Researcher: The site on the chemotaxis protein CheW mixes greasy side chains with polar groups and strand backbone. How does a minibinder cover the first without leaving the others short of hydrogen bonds?

The target is: MEQINAVNALTQQFTVTADTQQYLTFTLGNEEYGVPILTVQEIKGYIPATPIPHTPAYINGVMDLRGVIMPVIDLRVKFGMPSAEYDQFTVIIVVKVKNKMLGLVVDAVSDVLSVKSGELQATPEFGGQVDTRFIQGLAKAGDKLVVLLDLDRVLSEEEFTTVSAVAELEAASA

The starting binder is: QNLFGRDMELVFEDEKYTIYAFIWEKKGYRNFLFKLIDNGDEYYAASFFHFKMKDKDKEVKKLIDKLTKLILEEVNQ

Predicted complex (target, then binder):
Amino acid sequence: MEQINAVNALTQQFTVTADTQQYLTFTLGNEEYGVPILTVQEIKGYIPATPIPHTPAYINGVMDLRGVIMPVIDLRVKFGMPSAEYDQFTVIIVVKVKNKMLGLVVDAVSDVLSVKSGELQATPEFGGQVDTRFIQGLAKAGDKLVVLLDLDRVLSEEEFTTVSAVAELEAASA
Amino acid sequence: QNLFGRDMELVFEDEKYTIYAFIWEKKGYRNFLFKLIDNGDEYYAASFFHFKMKDKDKEVKKLIDKLTKLILEEVNQ
């Protein structure tokens, strides 16, 4: 019974509509965040990044994914959240934004959320811990709010270019 | 450990289509994310199952194969 219902849901999900966007959601602490699903390139179980000297604490380093060197960002640290130990649920979500490849370390993958364009809410000052400049908007998933991220602002072009250039030099000198 | 749902994995590829699957557990649900690449265009679908975990690797593999076939049938219409 559940497989038949899942099959019907699966076939409907490949129907694209202009007024609906999908997000891959994940947890950071007790909060839920999302990124546009079309930006997601890969999902990998957490492995330590190669550290880069003199980078902000939220840059864990870089990773090599099939020859592409990319920065890996710990979103808890980026957003000023209490640190936590990584575990078996910790993943790196690889996203691509404007030709930038980024690895995002998150606590766990949560869901896939569909949002109609009229359901995206502005980000009022609701006392949340995340700087609103990193937020595209809010959406509801049941009775919880999901913070939808603006990936362009999570790591600037300048930061991305600097980290990537240093990583390429380090790899070439190895 | 068998961390079958930690990495997105290739589950089908031919001249036209490439399909990846990612599988994870949350709140007793087995969750699936499929990424379909059709001539460079990317599409995503998710499916959710609520069942007890038993012989995970073989049952999960059978289910992935079934869902992959259904995806291919849907996109070939």

Modeller: All the structures and binding effects here come from computation rather than measurement. At the start, binder Met8 and Arg6 pair backbone to backbone with target Ile43 and Gly45. Binder Phe22 and Trp24 cover target Val109, while a loop and a helix meet the target's helix around Leu10.

Researcher: What happens if binder Ala46 changes to Gly?

Modeller: Predicted binding is weaker. Ala46 sits in a loop, against target Val112, and its backbone hydrogen-bonds to target Gln13. The mutant has no reliable placement on the target. Glycine removes a methyl group and may loosen the loop.

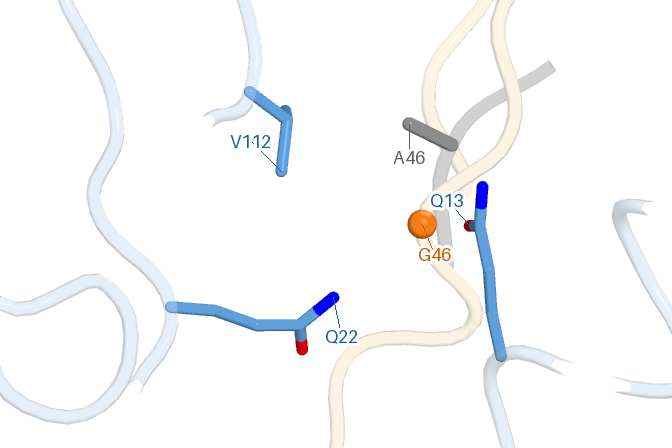
Ala46 to Gly near target Gln13, Gln22 and Val112, with the old side chain gray, the new one orange and target residues blue. The close-ups each come from a single predicted structure, whose polar contacts are dashed; a bond that most other predictions lack is treated as absent in the text.

Researcher: What about Leu3 to Gly, Phe22 to Leu and Leu63 to Glu together?

Modeller: That gives much weaker predicted binding, with no dependable pose. Phe22, on the second strand, has the most contact to lose, as it lies against target Ile43 and Val109. Leu3 makes no lasting contact and Leu63 only grazes target Gln3. Still, no single swap can be blamed.

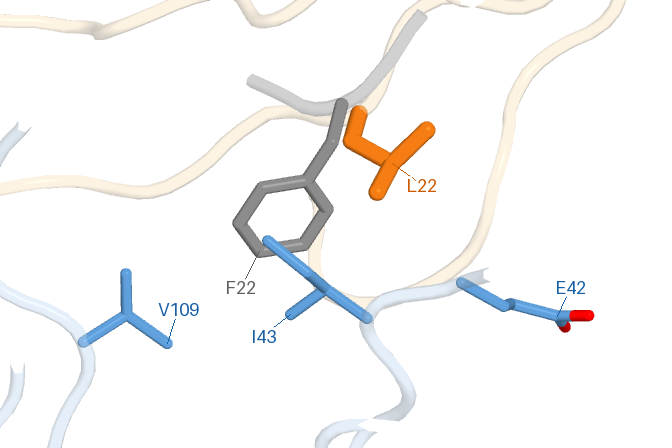
Phe22 to Leu beside target Glu42, Ile43 and Val109.

Researcher: And Tyr44 to Trp?

Modeller: Binding is predicted to weaken. This loop tyrosine rests on target Ile37 and Leu38 and hydrogen-bonds to the backbone of Val40. Tryptophan touches all three and bonds to the Ile37 backbone instead. The contacts don't explain the loss, though the larger ring may fit less comfortably.

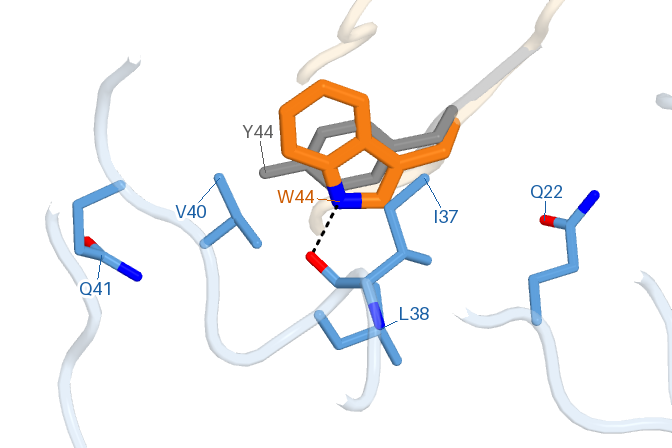
Tyr44 to Trp among target Gln22, Ile37, Leu38, Val40 and Gln41.

Researcher: Suppose we combine Ile23 to Val, Ser47 to Arg and Lys66 to Glu.

Modeller: Predicted binding is stronger, and this mutant becomes the working design. Neither Val23 nor Arg47, both on strands, holds a contact, and helix position 66 gives up its hydrogen bond to target Gln3. The binder shifts, bringing its Lys35 into a new hydrogen bond with target Gln41, Ala46 against target Ile37 and Phe48 against target Val112. The gain may come from that repositioning, but no swap is isolated.

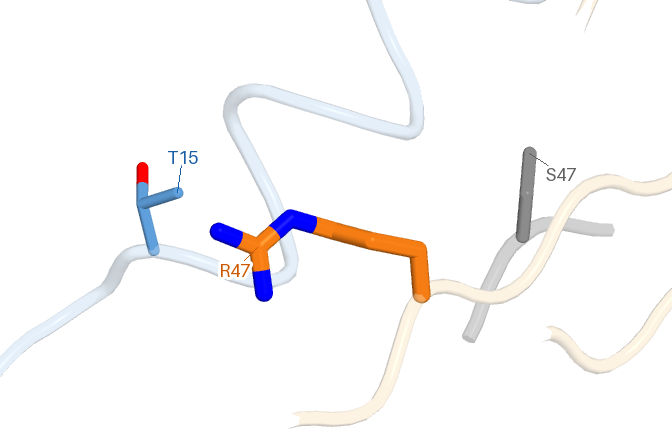
Ser47 to Arg near target Thr15.

Researcher: What does Leu3 to Tyr do?

Modeller: It strengthens predicted binding and is carried forward. Leucine in this N-terminal loop has no stable partner. In a shifted pose, tyrosine lies against target Phe89, Val91 and Val109 and hydrogen-bonds to the backbones of Phe89 and Val109. A ring with a hydroxyl plausibly suits a greasy patch edged by exposed backbone.

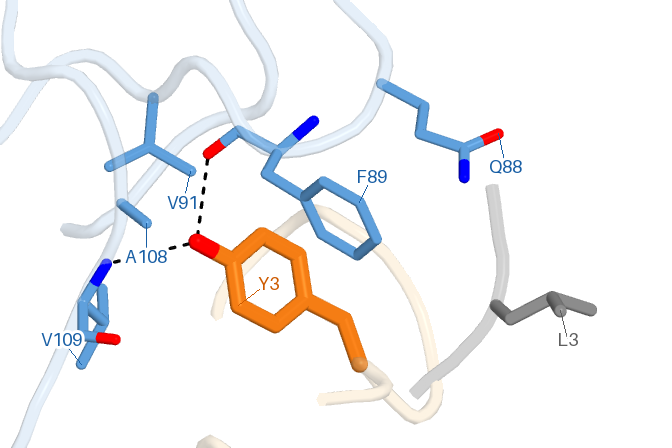
Leu3 to Tyr among target Gln88, Phe89, Val91, Ala108 and Val109.

Researcher: How about Ala45 to Pro, Leu63 to Ile and Asp65 to Lys?

Modeller: The prediction is far weaker binding. None of these loop and helix positions holds the target before or after, but the binder moves and its Tyr3 loses target Phe89 and Val91. Proline might distort the loop, though the other swaps could equally be responsible.

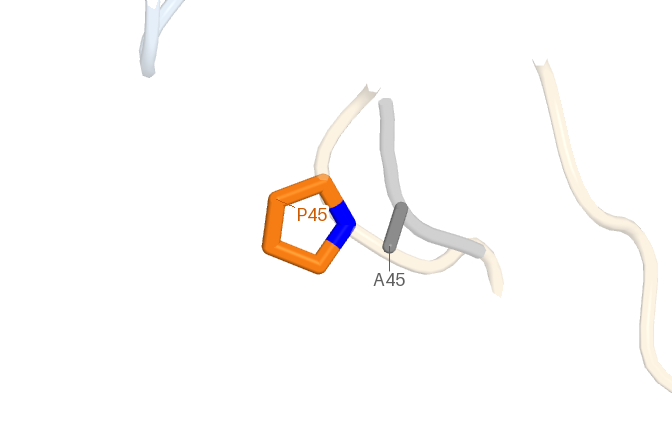
Ala45 to Pro, with no target residue near enough to draw.

Researcher: And Phe12 to Tyr?

Modeller: Predicted binding is essentially unchanged, so Phe12 stays. Neither ring on this first strand engages the target. Binder Phe49 picks up target Phe14, to no evident benefit.

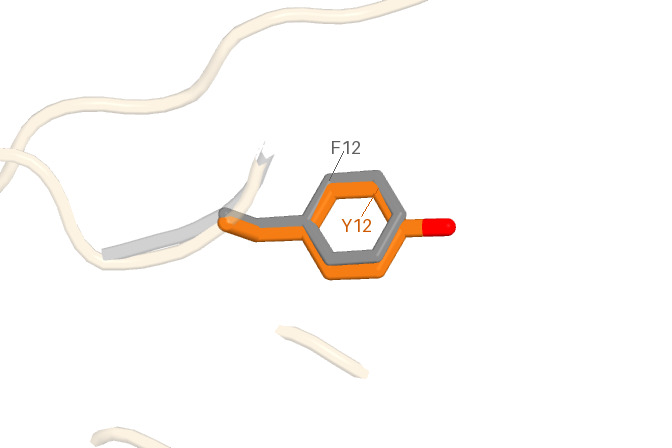
Phe12 to Tyr, with no target residue within drawing range.

Researcher: What follows from Arg6 to Tyr?

Modeller: Much weaker predicted binding, and no trustworthy pose. In the working design, Arg6 pairs with the backbone of target Gly45, leans on Gln88 and hydrogen-bonds to the backbones of Gln88 and Thr90. A rigid ring may be hard to accommodate beside that pairing.

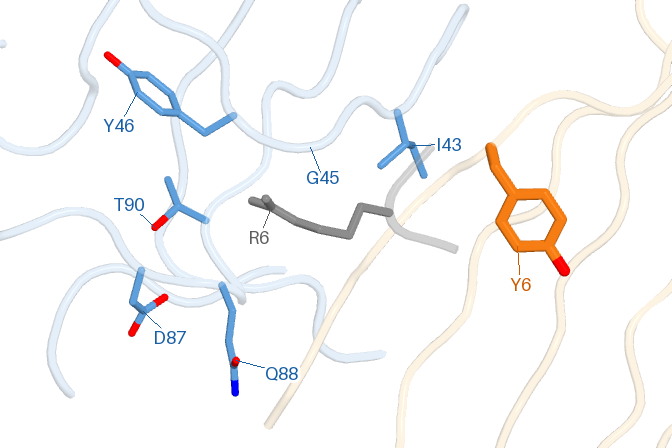
Arg6 to Tyr near target Ile43, Gly45, Tyr46, Asp87, Gln88 and Thr90.

Researcher: How does Phe48 to Met fare?

Modeller: Predicted binding falls sharply. Phenylalanine on the fourth strand meets target Val112, while methionine also reaches Ser110 and Asp111. But the pose moves, and binder Trp24 and Lys26 no longer rest against target Ser110. The flexible chain may be intruding on its neighbours.

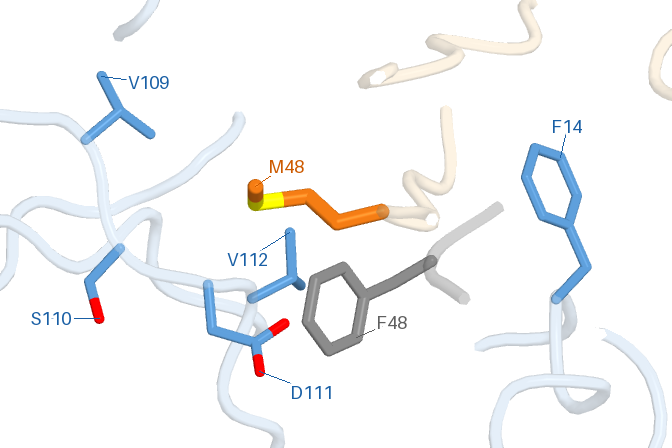
Phe48 to Met beside target Phe14, Val109, Ser110, Asp111 and Val112.

Researcher: And Gln1 to Leu?

Modeller: Predicted binding is about the same, and Gln1 is retained. Both touch target Phe89, but only Gln1 hydrogen-bonds to the backbone of target Val109. That bond at the chain's end seems dispensable, or leucine's greasier surface offsets it.

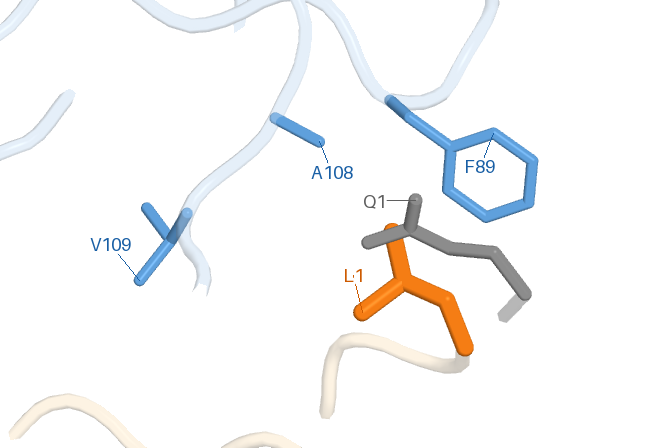
Gln1 to Leu near target Phe89, Ala108 and Val109.

Researcher: Take Met8 to His, Trp24 to Phe and Tyr44 to Arg together.

Modeller: This mutant is predicted to bind far more weakly. His8 keeps the backbone pairing with target Ile43. Phe24, lacking tryptophan's ring NH, loses the bond to the target's Ser110 backbone, along with contact with its Leu24 and Asp111. Arg44 leaves target Leu38 to bond with Gln41, and binder Tyr3 slips off target Phe89 and Val91. The damage can't be apportioned.

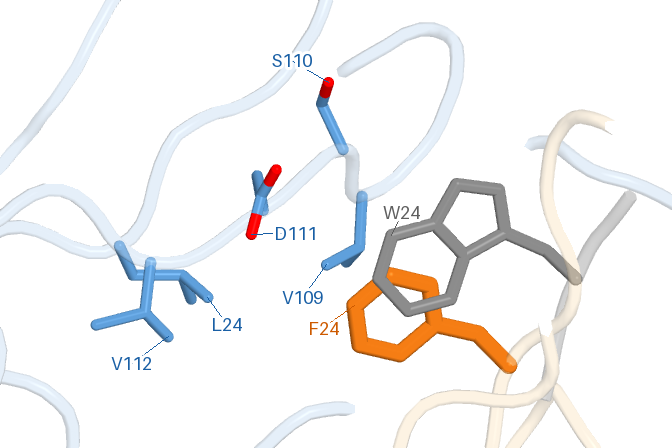
Trp24 to Phe beside target Leu24, Val109, Ser110, Asp111 and Val112.

Researcher: What about Leu36 to Ala?

Modeller: Predicted binding holds roughly level, and the swap isn't kept. Neither residue on this third strand has a steady target partner. As the pose adjusts, binder Arg6 trades its packing against target Gln88 for a bond to the backbone of target Tyr46.

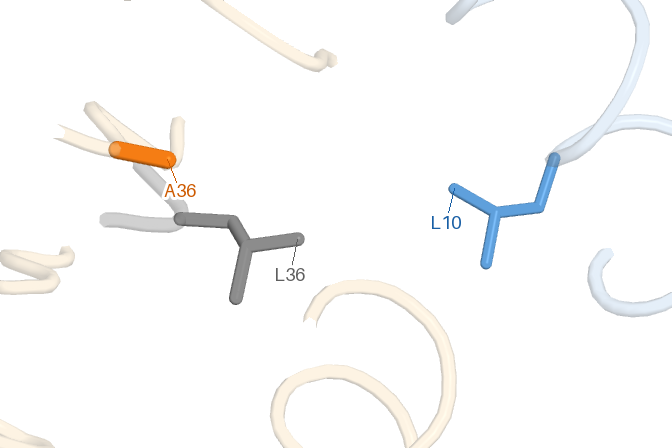
Leu36 to Ala near target Leu10.

Researcher: And Tyr3 to Leu, Arg6 to Ile and Ala46 to Val?

Modeller: Binding comes out much weaker in the prediction. The binder shifts, and Leu3 and Ile6 both lose hold of the target, including the pairing with its Gly45. Val46 gains target Ile37. The loss fits tyrosine's earlier advantage at position 3, though the other swaps may contribute.

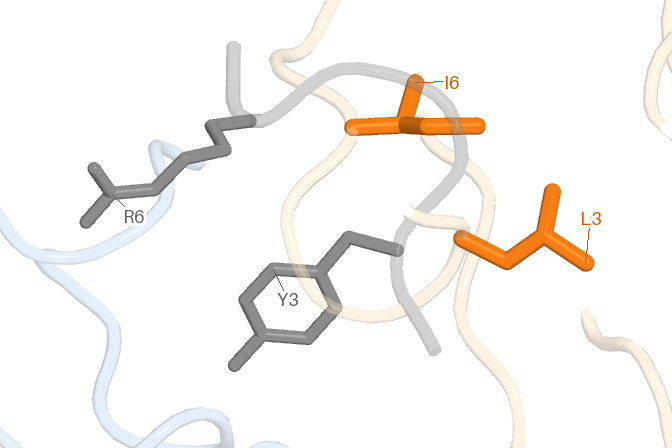
Arg6 to Ile and Tyr3 to Leu, with no target residue close enough to show.

Researcher: What does Phe22 to Ile do on its own?

Modeller: It greatly weakens predicted binding and leaves no credible pose. Isoleucine is hydrophobic too, but shorter and branched, so it probably can't span target Ile43 and Val109 as the flat ring does. The mutant containing Leu22 is consistent with that.

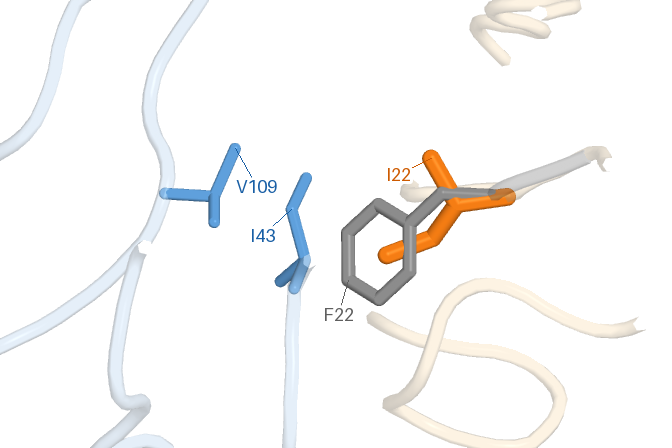
Phe22 to Ile beside target Ile43 and Val109.

Researcher: And Arg6 to Ala, Ala45 to Asn and Val75 to Thr?

Modeller: Stronger binding is predicted, and all three enter the working design. Ala6 gives up arginine's contacts with target Gln88 and Thr90 but keeps the Gly45 pairing, suggesting that the backbone matters most here. Asn45 and Thr75 make no lasting contact. The pose shifts: binder Phe48 leaves target Val112 for Ile37, Leu38 and Val40, while binder Tyr44 releases target Leu38. The credit belongs to the combination.

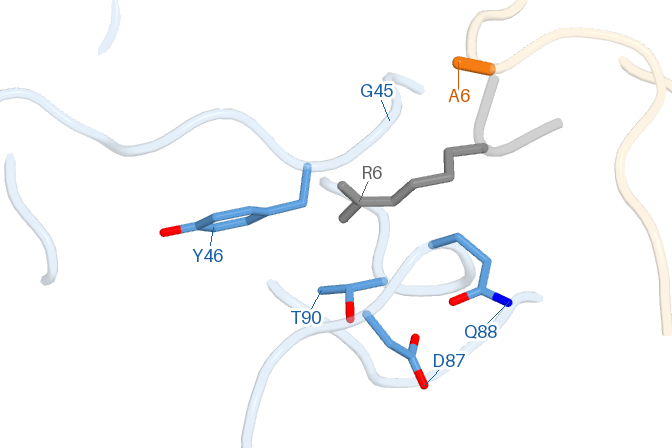
Arg6 to Ala near target Gly45, Tyr46, Asp87, Gln88 and Thr90.

Researcher: Which design is best overall?

Modeller: That last mutant, with far stronger predicted binding than the start and a confidently modelled interface. It carries Tyr3, Ala6, Val23, Asn45, Arg47, Glu66 and Thr75.

Its sequence is: QNYFGADMELVFEDEKYTIYAFVWEKKGYRNFLFKLIDNGDEYYNARFFHFKMKDKDKEVKKLIDELTKLILEETNQ

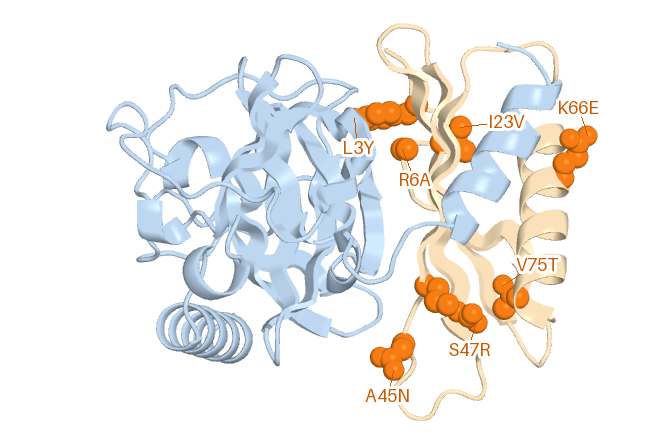
The final complex, with the target pale blue, the binder pale orange and side chains changed from the start as orange spheres.

Researcher: So what does this target want from a binder?

Modeller: The predictions favor aromatic rings on its hydrophobic patches: binder Tyr3 at target Phe89 and Val91, Phe22 across target Ile43 and Val109, and Phe48 at target Ile37, Leu38 and Val40. Binder Trp24 adds packing and a bond to the target's Ser110 backbone, though it is never changed alone. They also favor keeping binder positions 6 and 8 paired with target Gly45 and Ile43, for which alanine suffices at 6.

They argue against tyrosine at binder position 6, isoleucine at 22, methionine at 48 and, in the starting pose, tryptophan at 44 or glycine at 46. Extra contacts at one position are a poor guide when the surrounding ones are lost.